Editing a nanobody against a bacterial VWFA domain

The target is a VWFA domain-containing protein from Actinophytocola xanthii, possibly a single domain of it: MSVTSDLEQLNEDLGEFRRALLADPTGAASRLSVIAFSGTAEVLLPLSPVVEIAEMPLLRPGSATNFGPAFTLLRETMARDLDGLAAVERRPAVLFLSDGQPSDPASWPPTYADLAALGPVVVALAVGEAELSTLRRIGTGGVVRRRALVGPGTALVSWVRELTR

The starting nanobody, numbered sequentially rather than by an antibody scheme: EVQLVESGGGTVQPGGSLRLSCEVSGTIYSLDILGWDRQAPGKQRELVATILRGTIKGYADSVKGRFAISRDKDKNTVYLEMNNLKPEDTAVYYCDVFPLIERSPKDRDSWGQGTQVTVSS

Modelled complex:
């Protein structure tokens, strides 16, 4: 049984990601939002400058893993946040952390297509015993491989830095 | 694609030092991780050091403080400086290149043929 360990891994990944962003000058200048999803989706952290985030929100266990609500909420949030910016030269970046095993396999693809129409760069990070084929469909910018000695937060900050160059 | 040739292995006494070199031919992208693995007889292969973007370094606990990884971008060469060597460091050492982000199922890890390091009195 890996449900509890997958959640602990996700929360550790978020913490490492925040710390890695703060340690990088480019990352420290960025903004971050967090959306959690299970049966429904919710914004845990509205789009905020990374330097103003004292600690990452904690993810809580849920009864289902519905991707559709997540993509719907993300699309709505992204459209709102982008509308508030004067000029956006670069595509917004999405980090999708999941085991790739949705409870709504028939429903999520149309909602993802709606999100993709906004043109974000999407990278997936596999959690637990992940289903990689689904994650590859979502992570059109790639799937982060977990490696000993290289934390996923450090990996993701290196990716963010490539986007800003 | 990427080809890796390790050198610098040999036999040393406990407390000795060695410097391993890895000549990399082919294209290395900015998000490729360079590293050193080792495999002792009868044990599983373990990653002992990594370097990303020339500056972000990781070490296994067993070698931290004794080993140092570095990269010479001009020569496309990766080094592993090993100091205060112990008998448990005896292994075949492999140089690795692997993608941080897998963009295709065809993206693959690459490693060399290895170089033997023996620490014995």
């Amino acid at each position: 049984m890996s449900v509890t360990s997958d959640l602990e891994q996700l929360n550790e990944d978020l913490g490492e990601f925040r710390r890695a962003l703060l340690a990088d000058p480019t990352g420290a200048a960025s903004r971050l939002s967090v959306i959690a999803f299970s049966g429904t989706a919710e914004v845990l952290l509205p789009l905020s400058p990374v330097v103003e985030i004292a600690e990452m929100p904690l993810l809580r266990p849920g009864s289902a893993t519905n991707f559709g609500p997540a993509f719907t909420l993300l699309r709505e949030t992204m459209a709102r946040d982008l509308d508030g910016l004067a000029a956006v030269e670069r595509r917004p970046a999405v980090l999708f952390l999941s085991d790739g095993q949705p409870s709504d396999p028939a429903s999520w693809p149309p909602t993802y297509a709606d999100l993709a129409a906004l043109g974000p760069v999407v990278v997936a990070l596999a959690v637990g015993e992940a289903e990689l084929s689904t994650l590859r469909r979502i992570g059109t910018g790639g799937v982060v491989r977990r490696r000993a000695l290289v934390g996923p937060g450090t990996a993701l900050v290196s990716w963010v830095r490539e986007l800003t160059r | 694609e990427v080809q890796l040739v390790e050198s610098g292995g040999g036999t040393v006494q406990p407390g000795g030092s060695l410097r391993l070199s890895c000549e990399v031919s082919g294209t290395i992208y900015s998000l490729d991780i360079l590293g050193w693995d080792r495999q002792a007889p009868g044990k599983q292969r373990e990653l002992v050091a990594t370097i990303l973007r020339g500056t972000i370094k990781g070490y296994a606990d067993s070698v931290k403080g004794r080993f140092a990884i570095s990269r010479d971008k001009d020569k496309n060469t990766v080094y592993l400086e090993m100091n205060n060597l112990k008998p448990e460091d005896t292994a075949v050492y492999y140089c690795d290149v692997f993608p941080l982000i897998e963009r295709s199922p065809k993206d693959r890890d690459s490693w060399g043929q290895g170089t033997q390091v023996t620490v014995s009195s």

Every structure and outcome here reflects how a prediction model sees the interface, and none comes from an experiment.

Q: In the binder's CDR3 loop, F98 rests against target R147. What does F98→Q do?

A: The predicted effect is neutral, so the starting design remains the current lead. Glutamine still leans on R147 and adds a hydrogen bond to it, which may offset losing the ring.

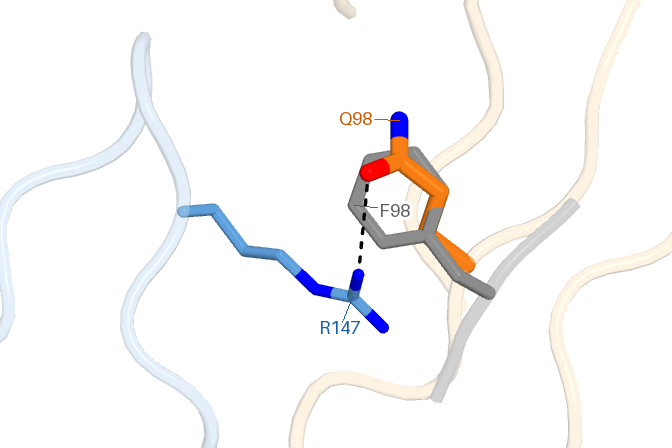
F98→Q beside target R147, with the old side chain gray, the new one orange and target residues blue. Here and below, any dashes link polar atoms that lie close in one sampled model; the text follows the consensus of the predictions, so the two can differ.

Q: What if the same ring against target R147 gives way to proline, F98→P?

A: The predicted effect is strongly negative, and the binder cannot be placed reliably. Proline restricts the backbone and may distort CDR3.

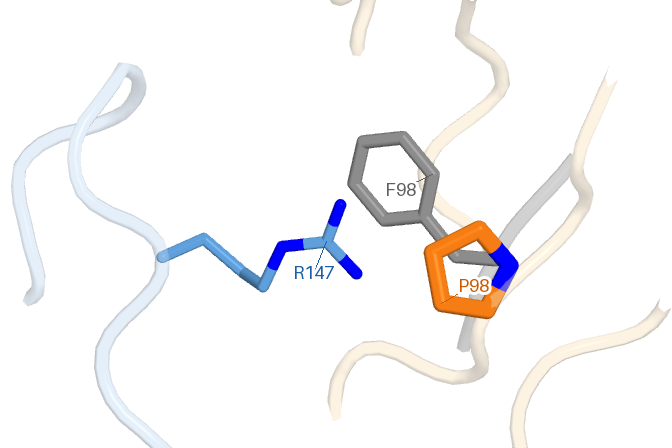
F98→P beside target R147.

Q: CDR3's L100 touches target A155 and pairs its backbone with that of R145. How does L100→D fare?

A: This mutant has a negative predicted effect and no dependable placement. Burying a charge in a nonpolar spot is the likely cost.

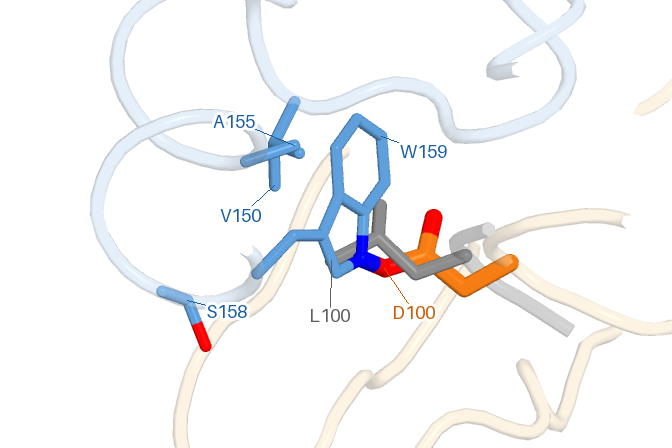
L100→D with target V150, A155, S158 and W159.

Q: In CDR2, R53 forms a salt bridge with target E162 and lies against the like-charged R161. What follows from R53→S?

A: The predicted effect is positive, and this mutant becomes the current lead. Serine only grazes target S158, but binder L52 now meets S158, binder D96 forms a salt bridge with target R147, and binder R103 hydrogen-bonds to the backbone of target G141. Relief from repulsion plausibly outweighs the lost salt bridge.

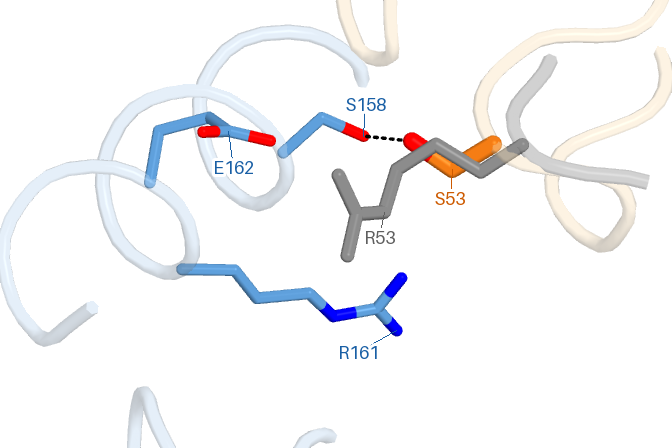
R53→S with target S158, R161 and E162.

Q: Binder S53 brushes target S158, and binder R103 bonds to target G141. What happens with S53→R and R103→Y together?

A: Their predicted effect is negative. Arginine regains target E162 but sits near positive R161 and R165, while tyrosine rests on G141 without the hydrogen bond. Undoing the previous gain probably contributes, leaving tyrosine's share unclear.

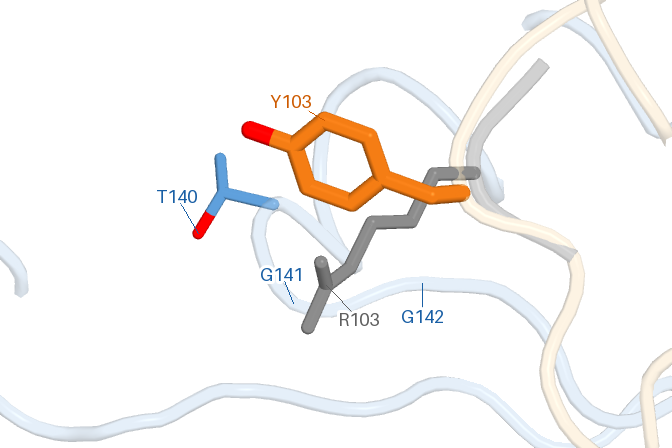
R103→Y with target T140, G141 and G142.

Q: Binder F98 still lies against target R147. What does F98→Q do with S53 in place?

A: Here the predicted effect is negative. Glutamine again hydrogen-bonds to R147, as does the backbone of binder P99, but binder D96, R103 and P105 lose their respective contacts with target R147, G141 and R136. The edit may cost more now because it disturbs contacts gained with S53.

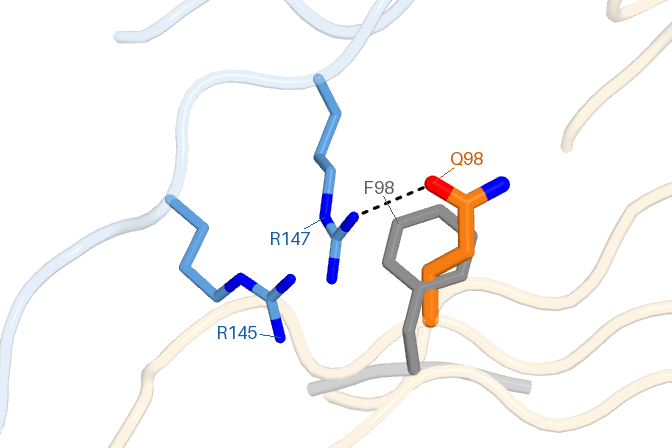
F98→Q with target R145 and R147.

Q: Binder L100 sits against target V144 and A155, with a backbone bond to R145. What comes of L100→W?

A: The predicted effect is neutral, and leucine stays. Tryptophan keeps those contacts and also reaches target L156 and W159. Considering aspartate too, the site seems to favor a hydrophobic residue without rewarding extra bulk.

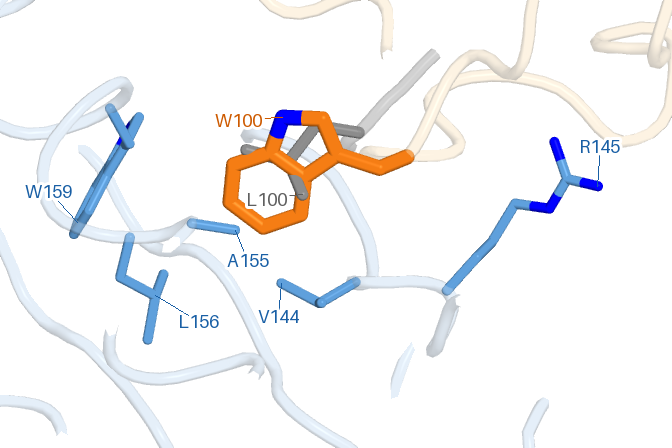
L100→W with target V144, R145, A155, L156 and W159.

Q: CDR3's E102 pairs backbones with target V143 and lies along R145. How does E102→Y turn out?

A: A large negative effect is predicted, with no trustworthy arrangement of the complex. Glutamate probably suits the nearby target arginines better than a bulky, uncharged ring.

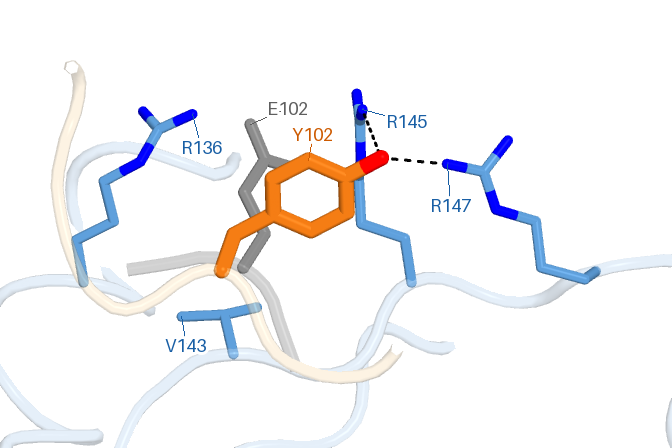
E102→Y with target R136, V143, R145 and R147.

Q: CDR1's S30 hydrogen-bonds to target E162, and CDR2's L52 touches target S158. What about S30→H with L52→Q?

A: The pair's predicted effect is negative. Glutamine hydrogen-bonds to S158, but histidine finds no lasting partner. Salt bridges shift, and binder L100 loses its backbone bond to target R145. That rearrangement may be the cost, and either edit could cause it.

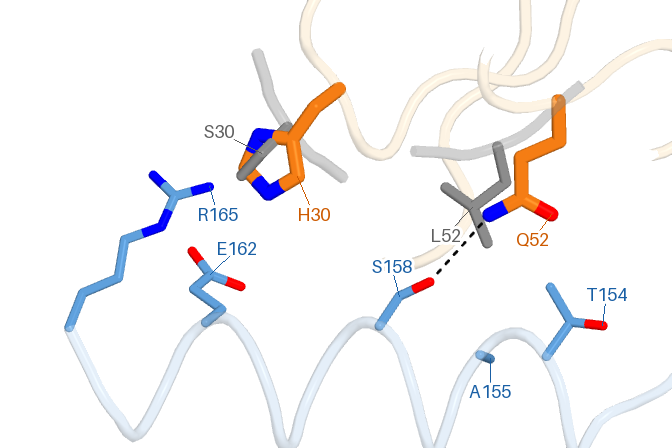
S30→H and L52→Q with target T154, A155, S158, E162 and R165.

Q: CDR3's I101 nestles against target G142, V144 and W159. What does I101→T bring?

A: A positive predicted effect makes this the current lead. Threonine touches target V143, V144 and W159, and binder L100 now reaches W159, although binder L52, R103 and P105 lose contacts. The smaller branched side chain may let the loop settle differently.

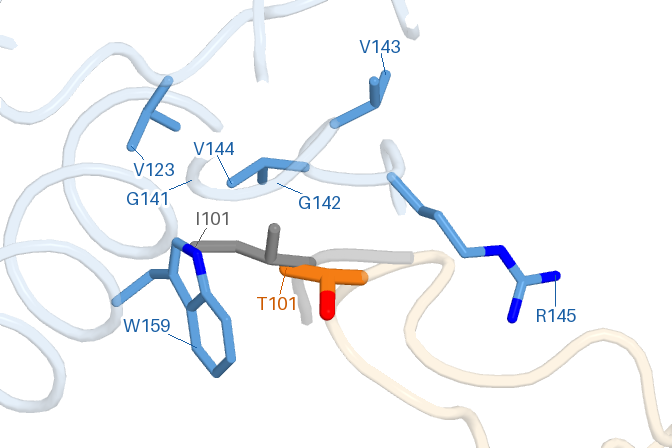
I101→T with target G142, V143, V144 and W159.

Q: Binder P105 now has no consistent target partner. What is the result of P105→D?

A: The predicted effect is sharply negative. Aspartate only skims target R136. CDR2 gains contacts, but binder I33 leaves target R147 and V150, and framework L47 leaves target A148. Proline may matter for holding CDR3 in shape.

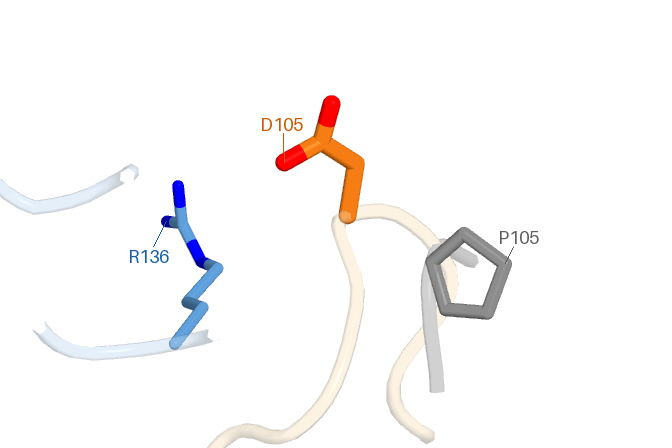
P105→D beside target R136.

Q: CDR1's I33 touches target R147 and V150, while binder T101 touches target V143, V144 and W159. How do I33→F and T101→I fare together?

A: The predicted effect is positive, and both edits pass into the current lead. Phenylalanine keeps the old contacts and adds target A155, isoleucine meets G142 and W159, and binder T50 shifts to hydrogen-bond with target R147. Only F33 separates this mutant from the earlier R53→S lead, so that gain belongs to the ring, which likely fills the space more fully.

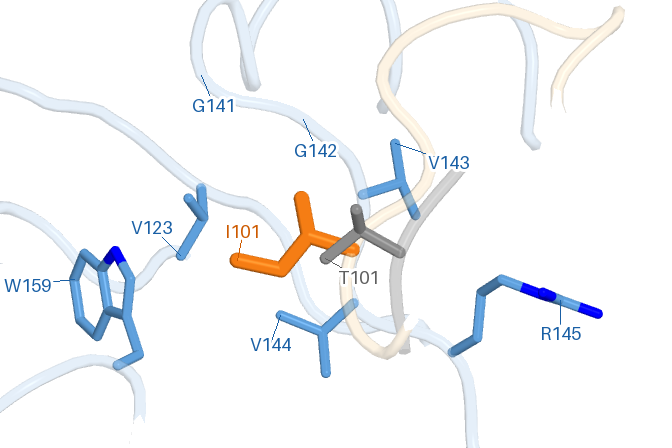
T101→I with target G142, V143, V144 and W159.

Q: Binder L52 contacts target A155 and S158, and binder F98 spans target R145, R146 and R147. What do L52→R and F98→Y do?

A: Together they have a strongly negative predicted effect. Arginine hydrogen-bonds to S158 and the A155 backbone, and tyrosine to the R146 backbone. However, binder L31 loses target S158 and E162, and binder S53 loses its bond to S158. Crowding along this helix is possible, though neither edit is tested alone.

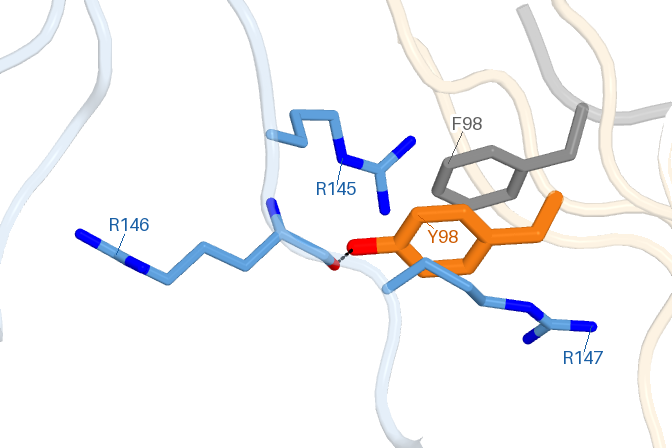
F98→Y with target R145, R146 and R147.

Q: Binder I101 lies against target G142 and W159. What happens with I101→R?

A: The effect is predicted to be negative. Arginine keeps only W159, and binder L52 and S53 let go of target S158. A long, charged side chain probably fits here less well than compact isoleucine or threonine.

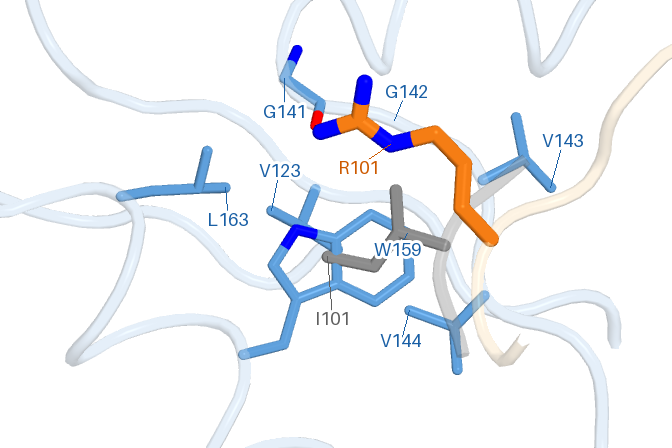
I101→R with target V123, G142, V144, W159 and L163.

Q: Binder F98 covers target R145, R146 and R147. Where does F98→M leave the design?

A: With a neutral predicted effect, the current lead stands. Methionine retains R145 and R147, suggesting that a flexible nonpolar chain can do much of the ring's job.

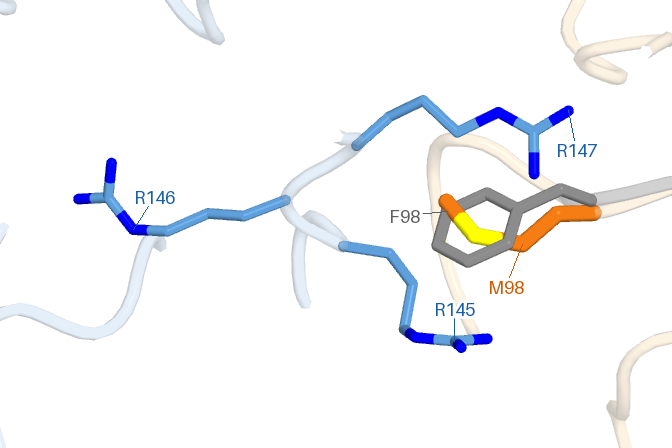
F98→M with target R145, R146 and R147.

Q: Binder L31 touches target S158, W159 and E162, and binder T50 hydrogen-bonds to target R147. What follows from L31→F with T50→R?

A: The predicted effect is heavily negative, and the binder's position becomes uncertain. Arginine might repel R147, or phenylalanine might crowd the helix, but the two cannot be separated.

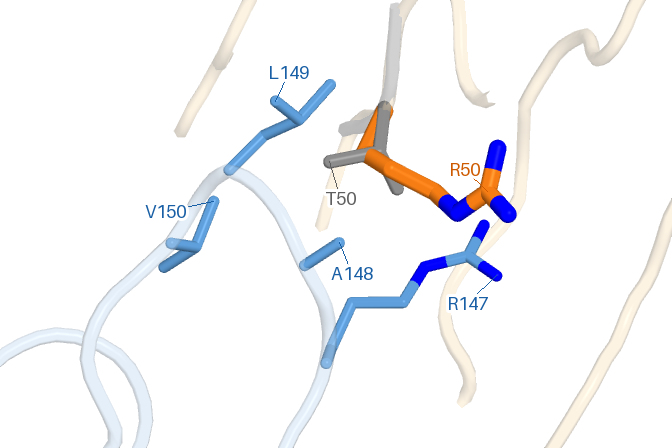
T50→R, laid onto the earlier design's pose, with target R147, A148, L149 and V150.

Q: CDR2's I56 rests on target V150 and T154, and binder P105 now touches target R136. What about I56→H with P105→E?

A: This mutant's predicted effect is negative. Histidine keeps only T154, and glutamate has no stable contact. Binder F33 trades target R147 and A155 for A148. Poorer nonpolar packing or a looser CDR3 could be responsible.

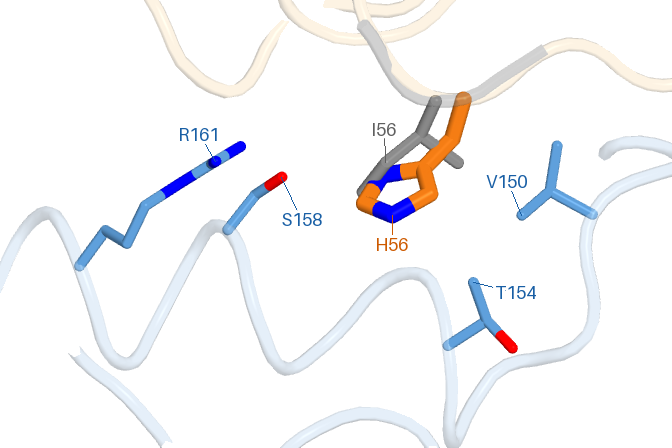
I56→H with target V150, T154, S158 and R161.

The best design overall carries I33→F and R53→S, with a large positive predicted effect relative to the start: EVQLVESGGGTVQPGGSLRLSCEVSGTIYSLDFLGWDRQAPGKQRELVATILSGTIKGYADSVKGRFAISRDKDKNTVYLEMNNLKPEDTAVYYCDVFPLIERSPKDRDSWGQGTQVTVSS

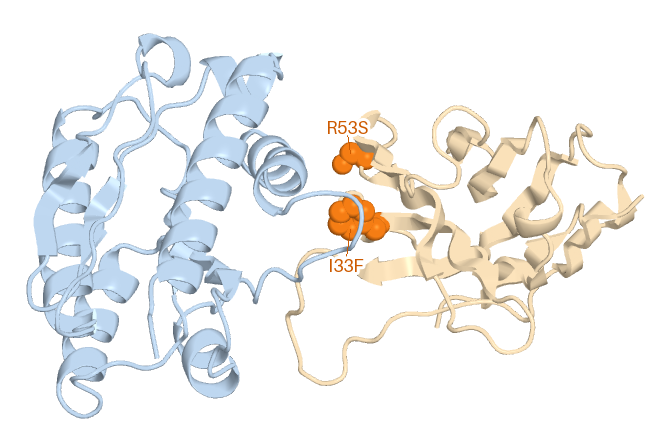
The final complex, with the target pale blue, the nanobody pale orange and the side chains from I33→F and R53→S as orange spheres.

The predictions favor a CDR3 that pairs backbones with target V143 and R145. Within it, they favor a hydrophobic residue at 100, a compact branched one at 101 against target W159, glutamate at 102 and proline at 105. Phenylalanine or methionine at binder 98 lies across the target's arginine stretch, while acidic binder D96, E102 and D109 pair with target R147, R136 and R145, respectively.

Around the target's helix and V150, the favored binder has an aromatic ring at 33 and a small, uncharged residue at 53. It also keeps nonpolar L31, L52 and I56, though these are edited only in pairs. The predictions argue against arginine near target R161, aspartate at binder 100, arginine at 101, tyrosine at 102, and adding proline at 98 or replacing it with an acid at 105. Extra hydrogen bonds or bulk alone do not reliably improve predicted binding.